# Side-chain replacements in a minibinder against a DUF1795 domain-containing protein

Target, a DUF1795 domain-containing protein: MSIKQLNATYIPQEDRVLFRLTTHPSDEYRLWLSRARVAELLSQGEQAAIVKLQAEHPPQQAKAIAEFKQQVVQQTTPFTQFEPASRFPLGNEPILVHALRFEQQDQQQTLHLVLAGQKTLSLKLNDDLLAKLRLLLETMVDKANWGLAPKSGASPVPAPAPGGSSKHADRPDADEADPASPGGSKRLLH

Starting binder: DWREQERKMRRRYRELKRWLRESGASPSYIRELERIYREYLRLSRELRRLRRRYNYGGEIFVPP

Structure prediction before any mutation:
Amino acid sequence: MSIKQLNATYIPQEDRVLFRLTTHPSDEYRLWLSRARVAELLSQGEQAAIVKLQAEHPPQQAKAIAEFKQQVVQQTTPFTQFEPASRFPLGNEPILVHALRFEQQDQQQTLHLVLAGQKTLSLKLNDDLLAKLRLLLETMVDKANWGLAPKSGASPVPAPAPGGSSKHADRPDADEADPASPGGSKRLLH
Amino acid sequence: DWREQERKMRRRYRELKRWLRESGASPSYIRELERIYREYLRLSRELRRLRRRYNYGGEIFVPP
Repeated sequence: MSIKQLNATYIPQEDRVLFRLTTHPSDEYRLWLSRARVAELLSQGEQAAIVKLQAEHPPQQAKAIAEFKQQVVQQTTPFTQFEPASRFPLGNEPILVHALRFEQQDQQQTLHLVLAGQKTLSLKLNDDLLAKLRLLLETMVDKANWGLAPKSGASPVPAPAPGGSSKHADRPDADEADPASPGGSKRLLH
Repeated sequence: DWREQERKMRRRYRELKRWLRESGASPSYIRELERIYREYLRLSRELRRLRRRYNYGGEIFVPP
């Protein structure tokens, strides 16, 4: 299954997220995600992203890096208009997702969505697609005011001042160069 | 304002990098964080050029 588009819309009257995806050549799938399923997807998706970073010890460090990456995706992903498909293999009516789970194989994640009638829809997700799916659902949680996180995702700085002595200086220039490009630090003595 | 947003991300990056060093993170974690931050700067600049920062509805076009 080759994913073409992802979309989510919070529907207040249902208190659910209408999740839509299209695949090549022009199939569209419409699914209901309840609050519980969205929470599970975000929790398991976060864990899947941590596994990509270095899974032997999923320490706070890997989690904090994954969270920082998610913030980058949030701020740099443009949203575009959803283009309707011509076929609806599961019909026009959204189908409720009963369960979901992630399966990892190599560097690929597969999200399995268990639907009514024991049907399963499986989505292969690379890193980029997983991050965008998480962003989309995080946005819906905010619109729904469901209160699921980002608190559980914790600040990307799980040590808000453990340096104990560090101040939040707003002068980020100084000479501790954090090169955004090559160059490296060249702190010379005086 | 994008300047403020970029300034906040730079601060978060510096704090996280410092915390990783102080907590003994492997060099590979530090290199990965540096890579992510460089990508952020590149994408942020490109997004400003395109002025396509949007939106409310949460629609994402996923490339083929």

All structures and binding effects described here were computed, not measured.

## Step 1: Y56R

At first look, Y56R seemed neutral for predicted binding. Binder Y56 sat in a loop without a lasting partner, and arginine only grazed the target's F79 and K143. Neither side chain appeared to contribute much, and the starting design remained the baseline, the best design so far.

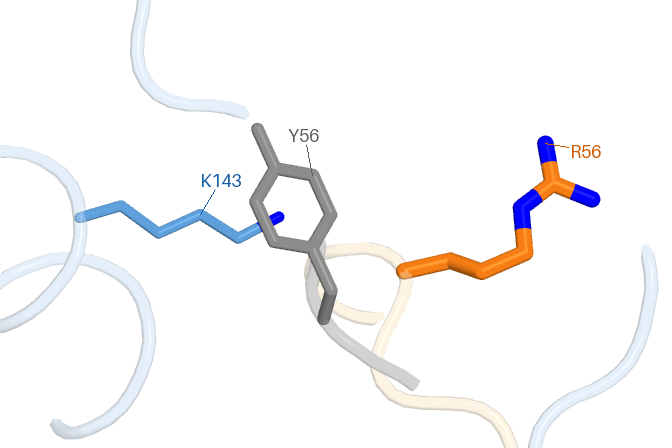
Y56R near target K143, with the old binder overlaid on the new pose, the old side chain gray, the new orange and the target residue blue. Each close-up shows one of several predicted models, with close polar atoms joined by dashes; some don't hold up in repeat predictions, and the text doesn't count them.

## Step 2: I60V

In predicted binding, I60V left the binder on par with the baseline. In the binder's strand, I60 had shared a backbone hydrogen bond with target L6 and rested against F79, K132 and L136. Valine, one carbon smaller, brushed target A8, F79, T139 and M140 in a shifted pose. Its similar branched, hydrophobic shape may explain the tolerance, but it was not kept.

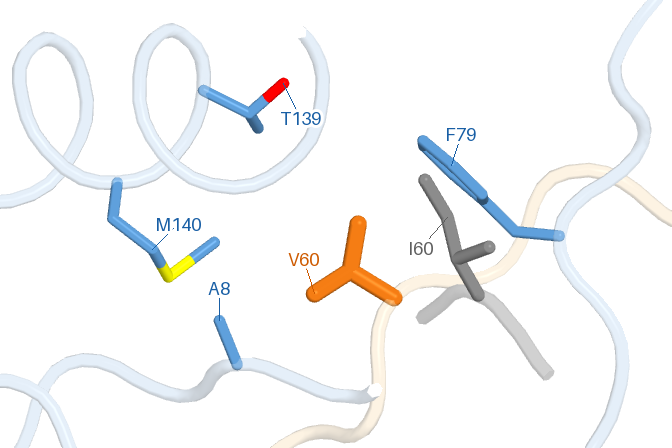
I60V with target A8, F79, T139 and M140, the old binder overlaid on the new pose.

## Step 3: L20F

Built into the baseline, L20F loosened predicted binding. L20, in the binder's first helix, had lain against target Q61 and I65, whereas the variant could not be placed reliably. The rigid ring may have been too bulky there, though no dependable contacts were available to confirm this. Leucine stayed.

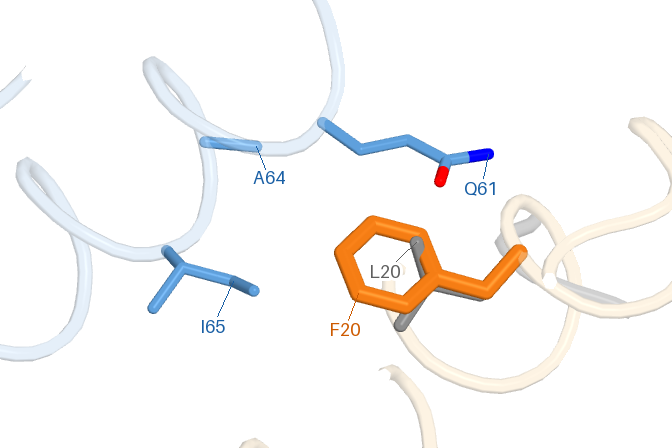
L20F with target Q61, A64 and I65.

## Step 4: F61S

F61S appeared to help predicted binding greatly. The phenylalanine in the binder's strand had leaned on target Q5 and T80, while serine only skimmed these, P78 and F79. Nearby, binder E59 gained a salt bridge to target R20 and binder V62 met target K132, although binder I36 lost target V72. Removing the ring plausibly let its neighbours settle more favorably. F61S entered the baseline.

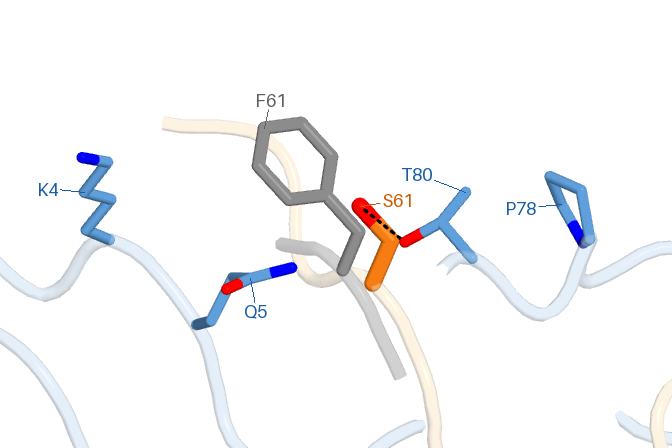
F61S with target K4, Q5, P78 and T80.

## Step 5: R12Y+N55D

For binding the target, R12Y+N55D was predicted to roughly match the baseline. First-helix R12 had touched target F68 and hydrogen-bonded to Q71 and the G153 backbone. In a shifted pose, tyrosine packed against target F68, Q71 and P156, perhaps offsetting the lost bonds. Binder loop position 55 had no steady partner before or after. Neither replacement was retained.

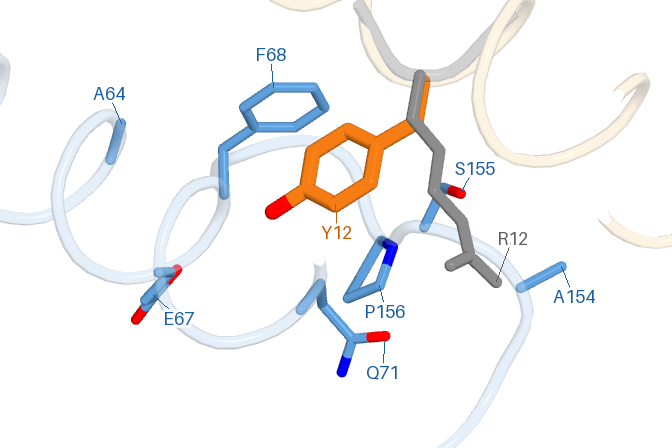
R12Y among target residues including F68, Q71 and P156.

## Step 6: L43G

Introducing L43G tightened predicted binding. Leucine in the binder's second helix had rested on target T76, which glycine scarcely reached. The pose moved, binder I36 regained target V72, and binder E39 formed a salt bridge with target K69 while nearing the like-charged D128. Glycine usually destabilizes helices, so the benefit may have come from room to reposition. The baseline became L43G+F61S.

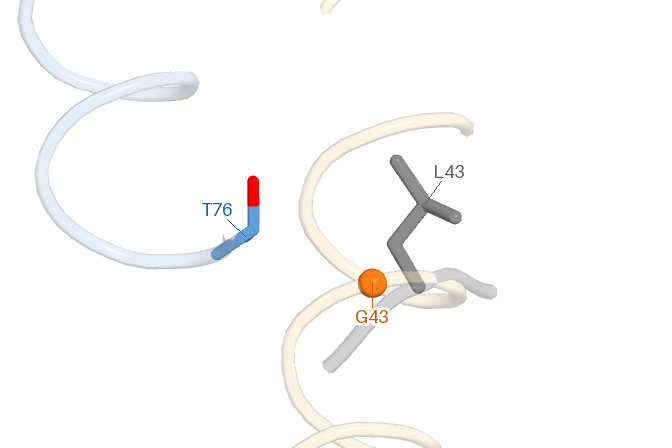
L43G beside target T76.

## Step 7: I60W

On a quick reading, I60W seemed to hurt predicted binding. By now binder I60 paired its backbone with target A8 instead of L6 and nestled among F79, L136, T139 and M140. Tryptophan kept only target F79 and a backbone hydrogen bond to N7, and binder S61 lost its own bond to target N7. This largely hydrophobic patch probably could not accommodate so large a ring. Isoleucine stayed.

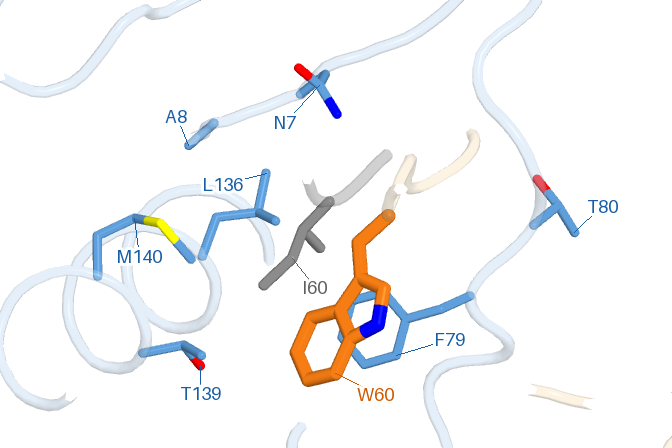
I60W with target N7, A8, F79, T80, L136, T139 and M140.

## Step 8: E39Q+P64D

In modelled binding, E39Q+P64D made the binder inferior to the baseline. Neutralizing second-helix E39 removed both its salt bridge to target K69 and its unfavorable proximity to D128. At the binder's tail, aspartate paired its backbone with target K4 but gave up proline's packing against target I3 and backbone bond to K132. Either replacement could have been responsible, and both were dropped.

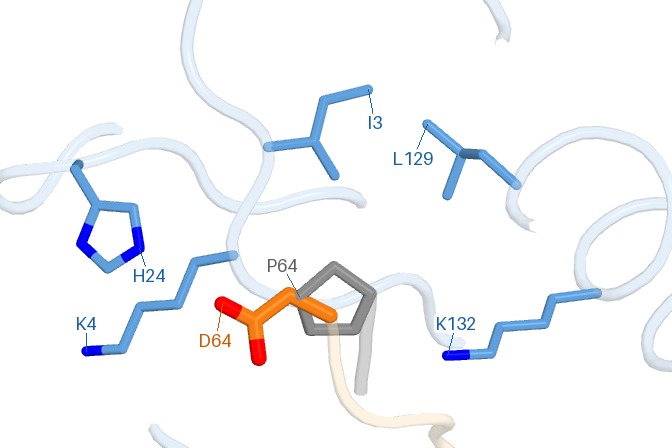
P64D with target I3, K4, H24, L129 and K132.

## Step 9: E32F+Y37A

Placed in the baseline, E32F+Y37A sharply weakened predicted binding. In the binder's second helix, E32 had touched target L53, near the like-charged D127, and Y37 had packed against target F68. The variant had no trustworthy placement. Losing aromatic packing on F68 was a plausible cause, but could not be separated from adding a ring at binder position 32. Neither was kept.

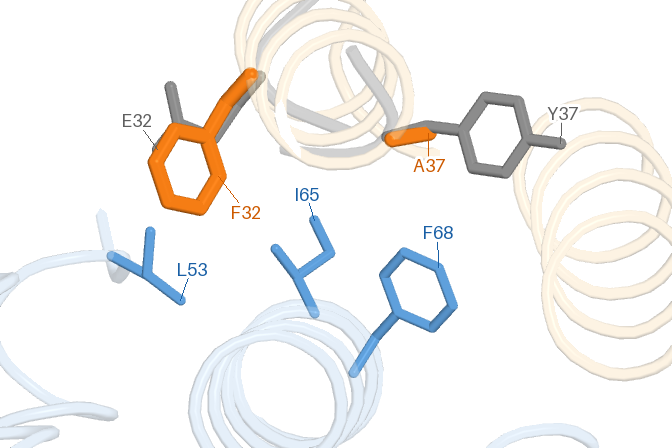
E32F+Y37A overlaid on the earlier design's pose, with target L53, I65 and F68.

## Step 10: M9V+I60E

M9V+I60E looked harmful to predicted binding. First-helix M9 had stretched across target F68, Q71, V72 and Q75, but the shorter valine reached only F68. The pose shifted, and glutamate at binder position 60 held none of isoleucine's contacts. Burying a charge in a hydrophobic patch is costly, although methionine's lost reach may also have mattered. The baseline stood.

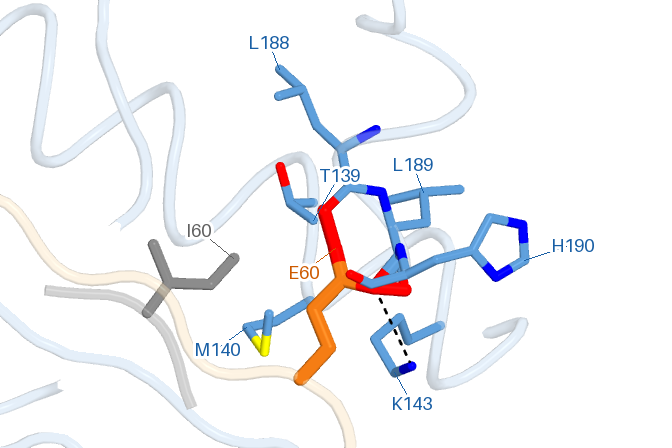
I60E with target residues including T139, M140 and K143, the old binder overlaid on the new pose.

## Step 11: I36L+P63S

In computed binding, I36L+P63S made the binder superior to the baseline. Leucine in the second helix kept target F68 and K69 but released V72. In the tail, serine preserved the backbone bond to target K132 while shedding proline's contacts with P78 and T80.

Binder Y40 moved from target T76 to Q75, binder P64 gained target L129, and binder E39 lost its salt bridge. A more flexible tail may have helped, but neither replacement was tested alone. Both joined the baseline.

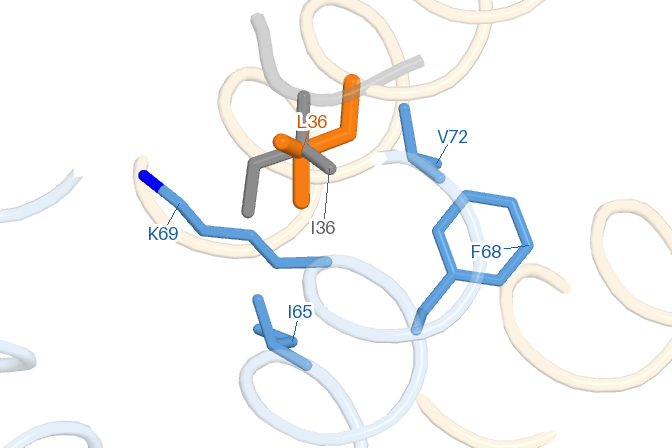
I36L with target I65, F68, K69 and V72.

## Step 12: S61F

Restoring phenylalanine through S61F greatly loosened predicted binding. Binder S61 had by now hydrogen-bonded to target N7, paired with the T80 backbone and touched F82. Phenylalanine held only T80, and as the pose shifted, binder E59 lost its links to target N7 and R20. This mirrored step 4, suggesting that a ring here disturbed the surrounding polar network. Serine stayed.

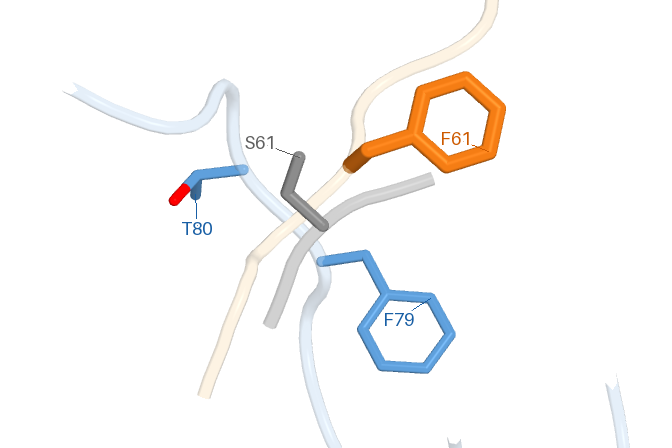
S61F with target F79 and T80, the old binder overlaid on the new pose.

## Step 13: D1S+Q5N

D1S+Q5N seemed to make little difference to predicted binding. The binder's first residue had no stable target contact in either form, and both amides at position 5 of its first helix merely grazed target Q75. These positions appeared peripheral, and the baseline was unchanged.

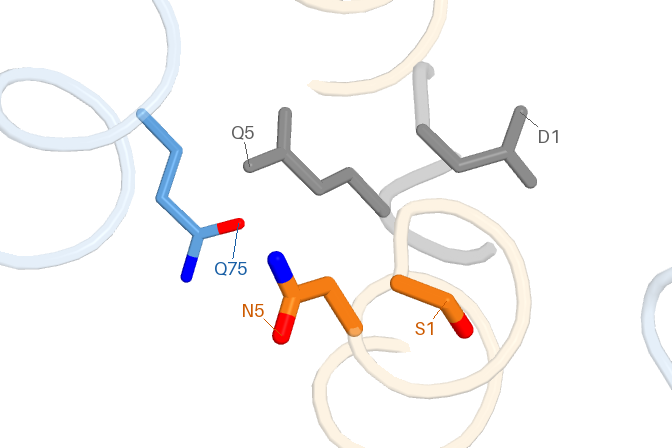
D1S+Q5N with target Q75.

## Step 14: L20Q

As for binding the target, L20Q was expected to leave the binder about level with the baseline. Glutamine lost leucine's contacts with target Q61 and I65, but binder A25 and E32 picked up those respective partners, perhaps compensating. Read alongside step 3, this suggested that position 20 tolerated lost packing better than a bulky ring. Leucine was retained.

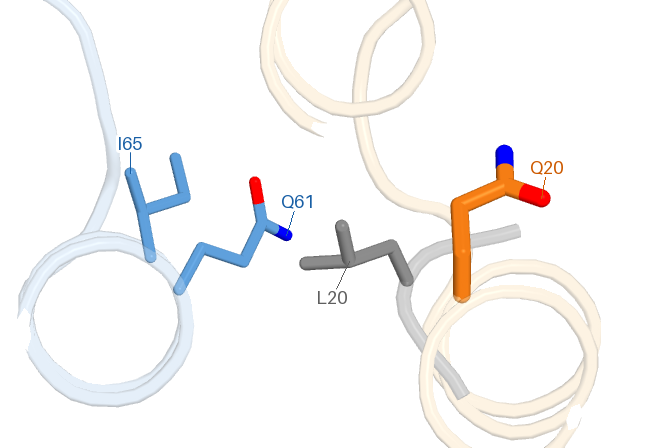
L20Q with target Q61 and I65.

## Step 15: L36I+S61Y

Engineered into the baseline, L36I+S61Y severely weakened predicted binding. Isoleucine in the second helix regained target V72, but tyrosine in the strand only brushed target F79 and T80. The pose moved, and binder E59 again lost target N7 and R20. The resemblance to step 12 pointed toward the ring, although L36I may have contributed. Neither was carried forward.

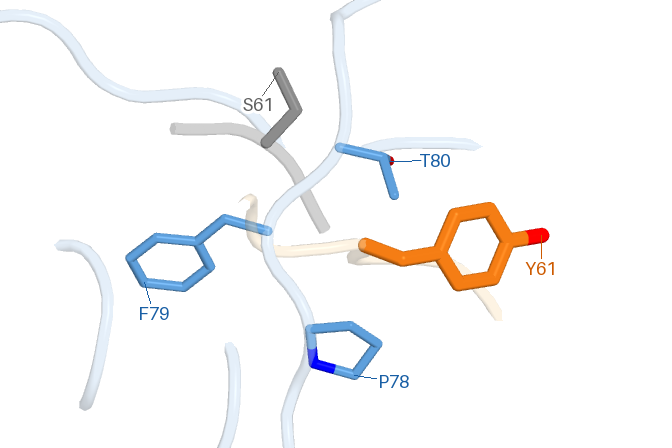
S61Y with target P78, F79 and T80, the old binder overlaid on the new pose.

## The final design: I36L+L43G+F61S+P63S

The best design was the baseline reached in step 11. It had a confidently modelled interface and was predicted to bind far better than the start.

Final binder: DWREQERKMRRRYRELKRWLRESGASPSYIRELERLYREYLRGSRELRRLRRRYNYGGEISVSP

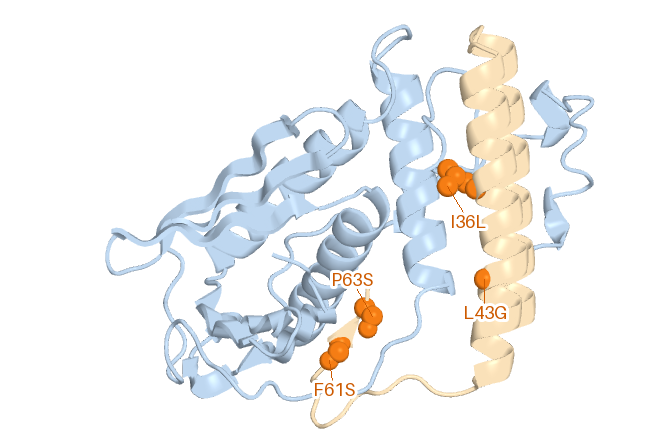
The final complex, with the target pale blue, the binder pale orange and side chains differing from the start as orange spheres.

## What the predictions favored

Along the target helix from Q60 to T76, the predictions favored a mostly hydrophobic binder face. Binder M9, Y13, L16, L33, L36 and Y37 surrounded target F68, with binder W19, Y29, Y40 and L47 extending the contact, though most were never varied. Glycine outperformed leucine at binder position 43.

In and around the binder's strand, they favored a branched hydrophobic residue at 60, facing target F79, L136, T139 and M140, and a small polar serine at 61, near target N7. Binder E59 supplied a negative charge for target R20, while binder V62 and P64 added nonpolar packing. Serine at 63 was favored in combination with leucine at 36.

The clearest thing to avoid was an aromatic ring at binder position 61, followed by tryptophan at 60 and phenylalanine at 20. The predictions also disfavored M9V+I60E, E39Q+P64D and especially E32F+Y37A, but those warnings applied only to the pairs.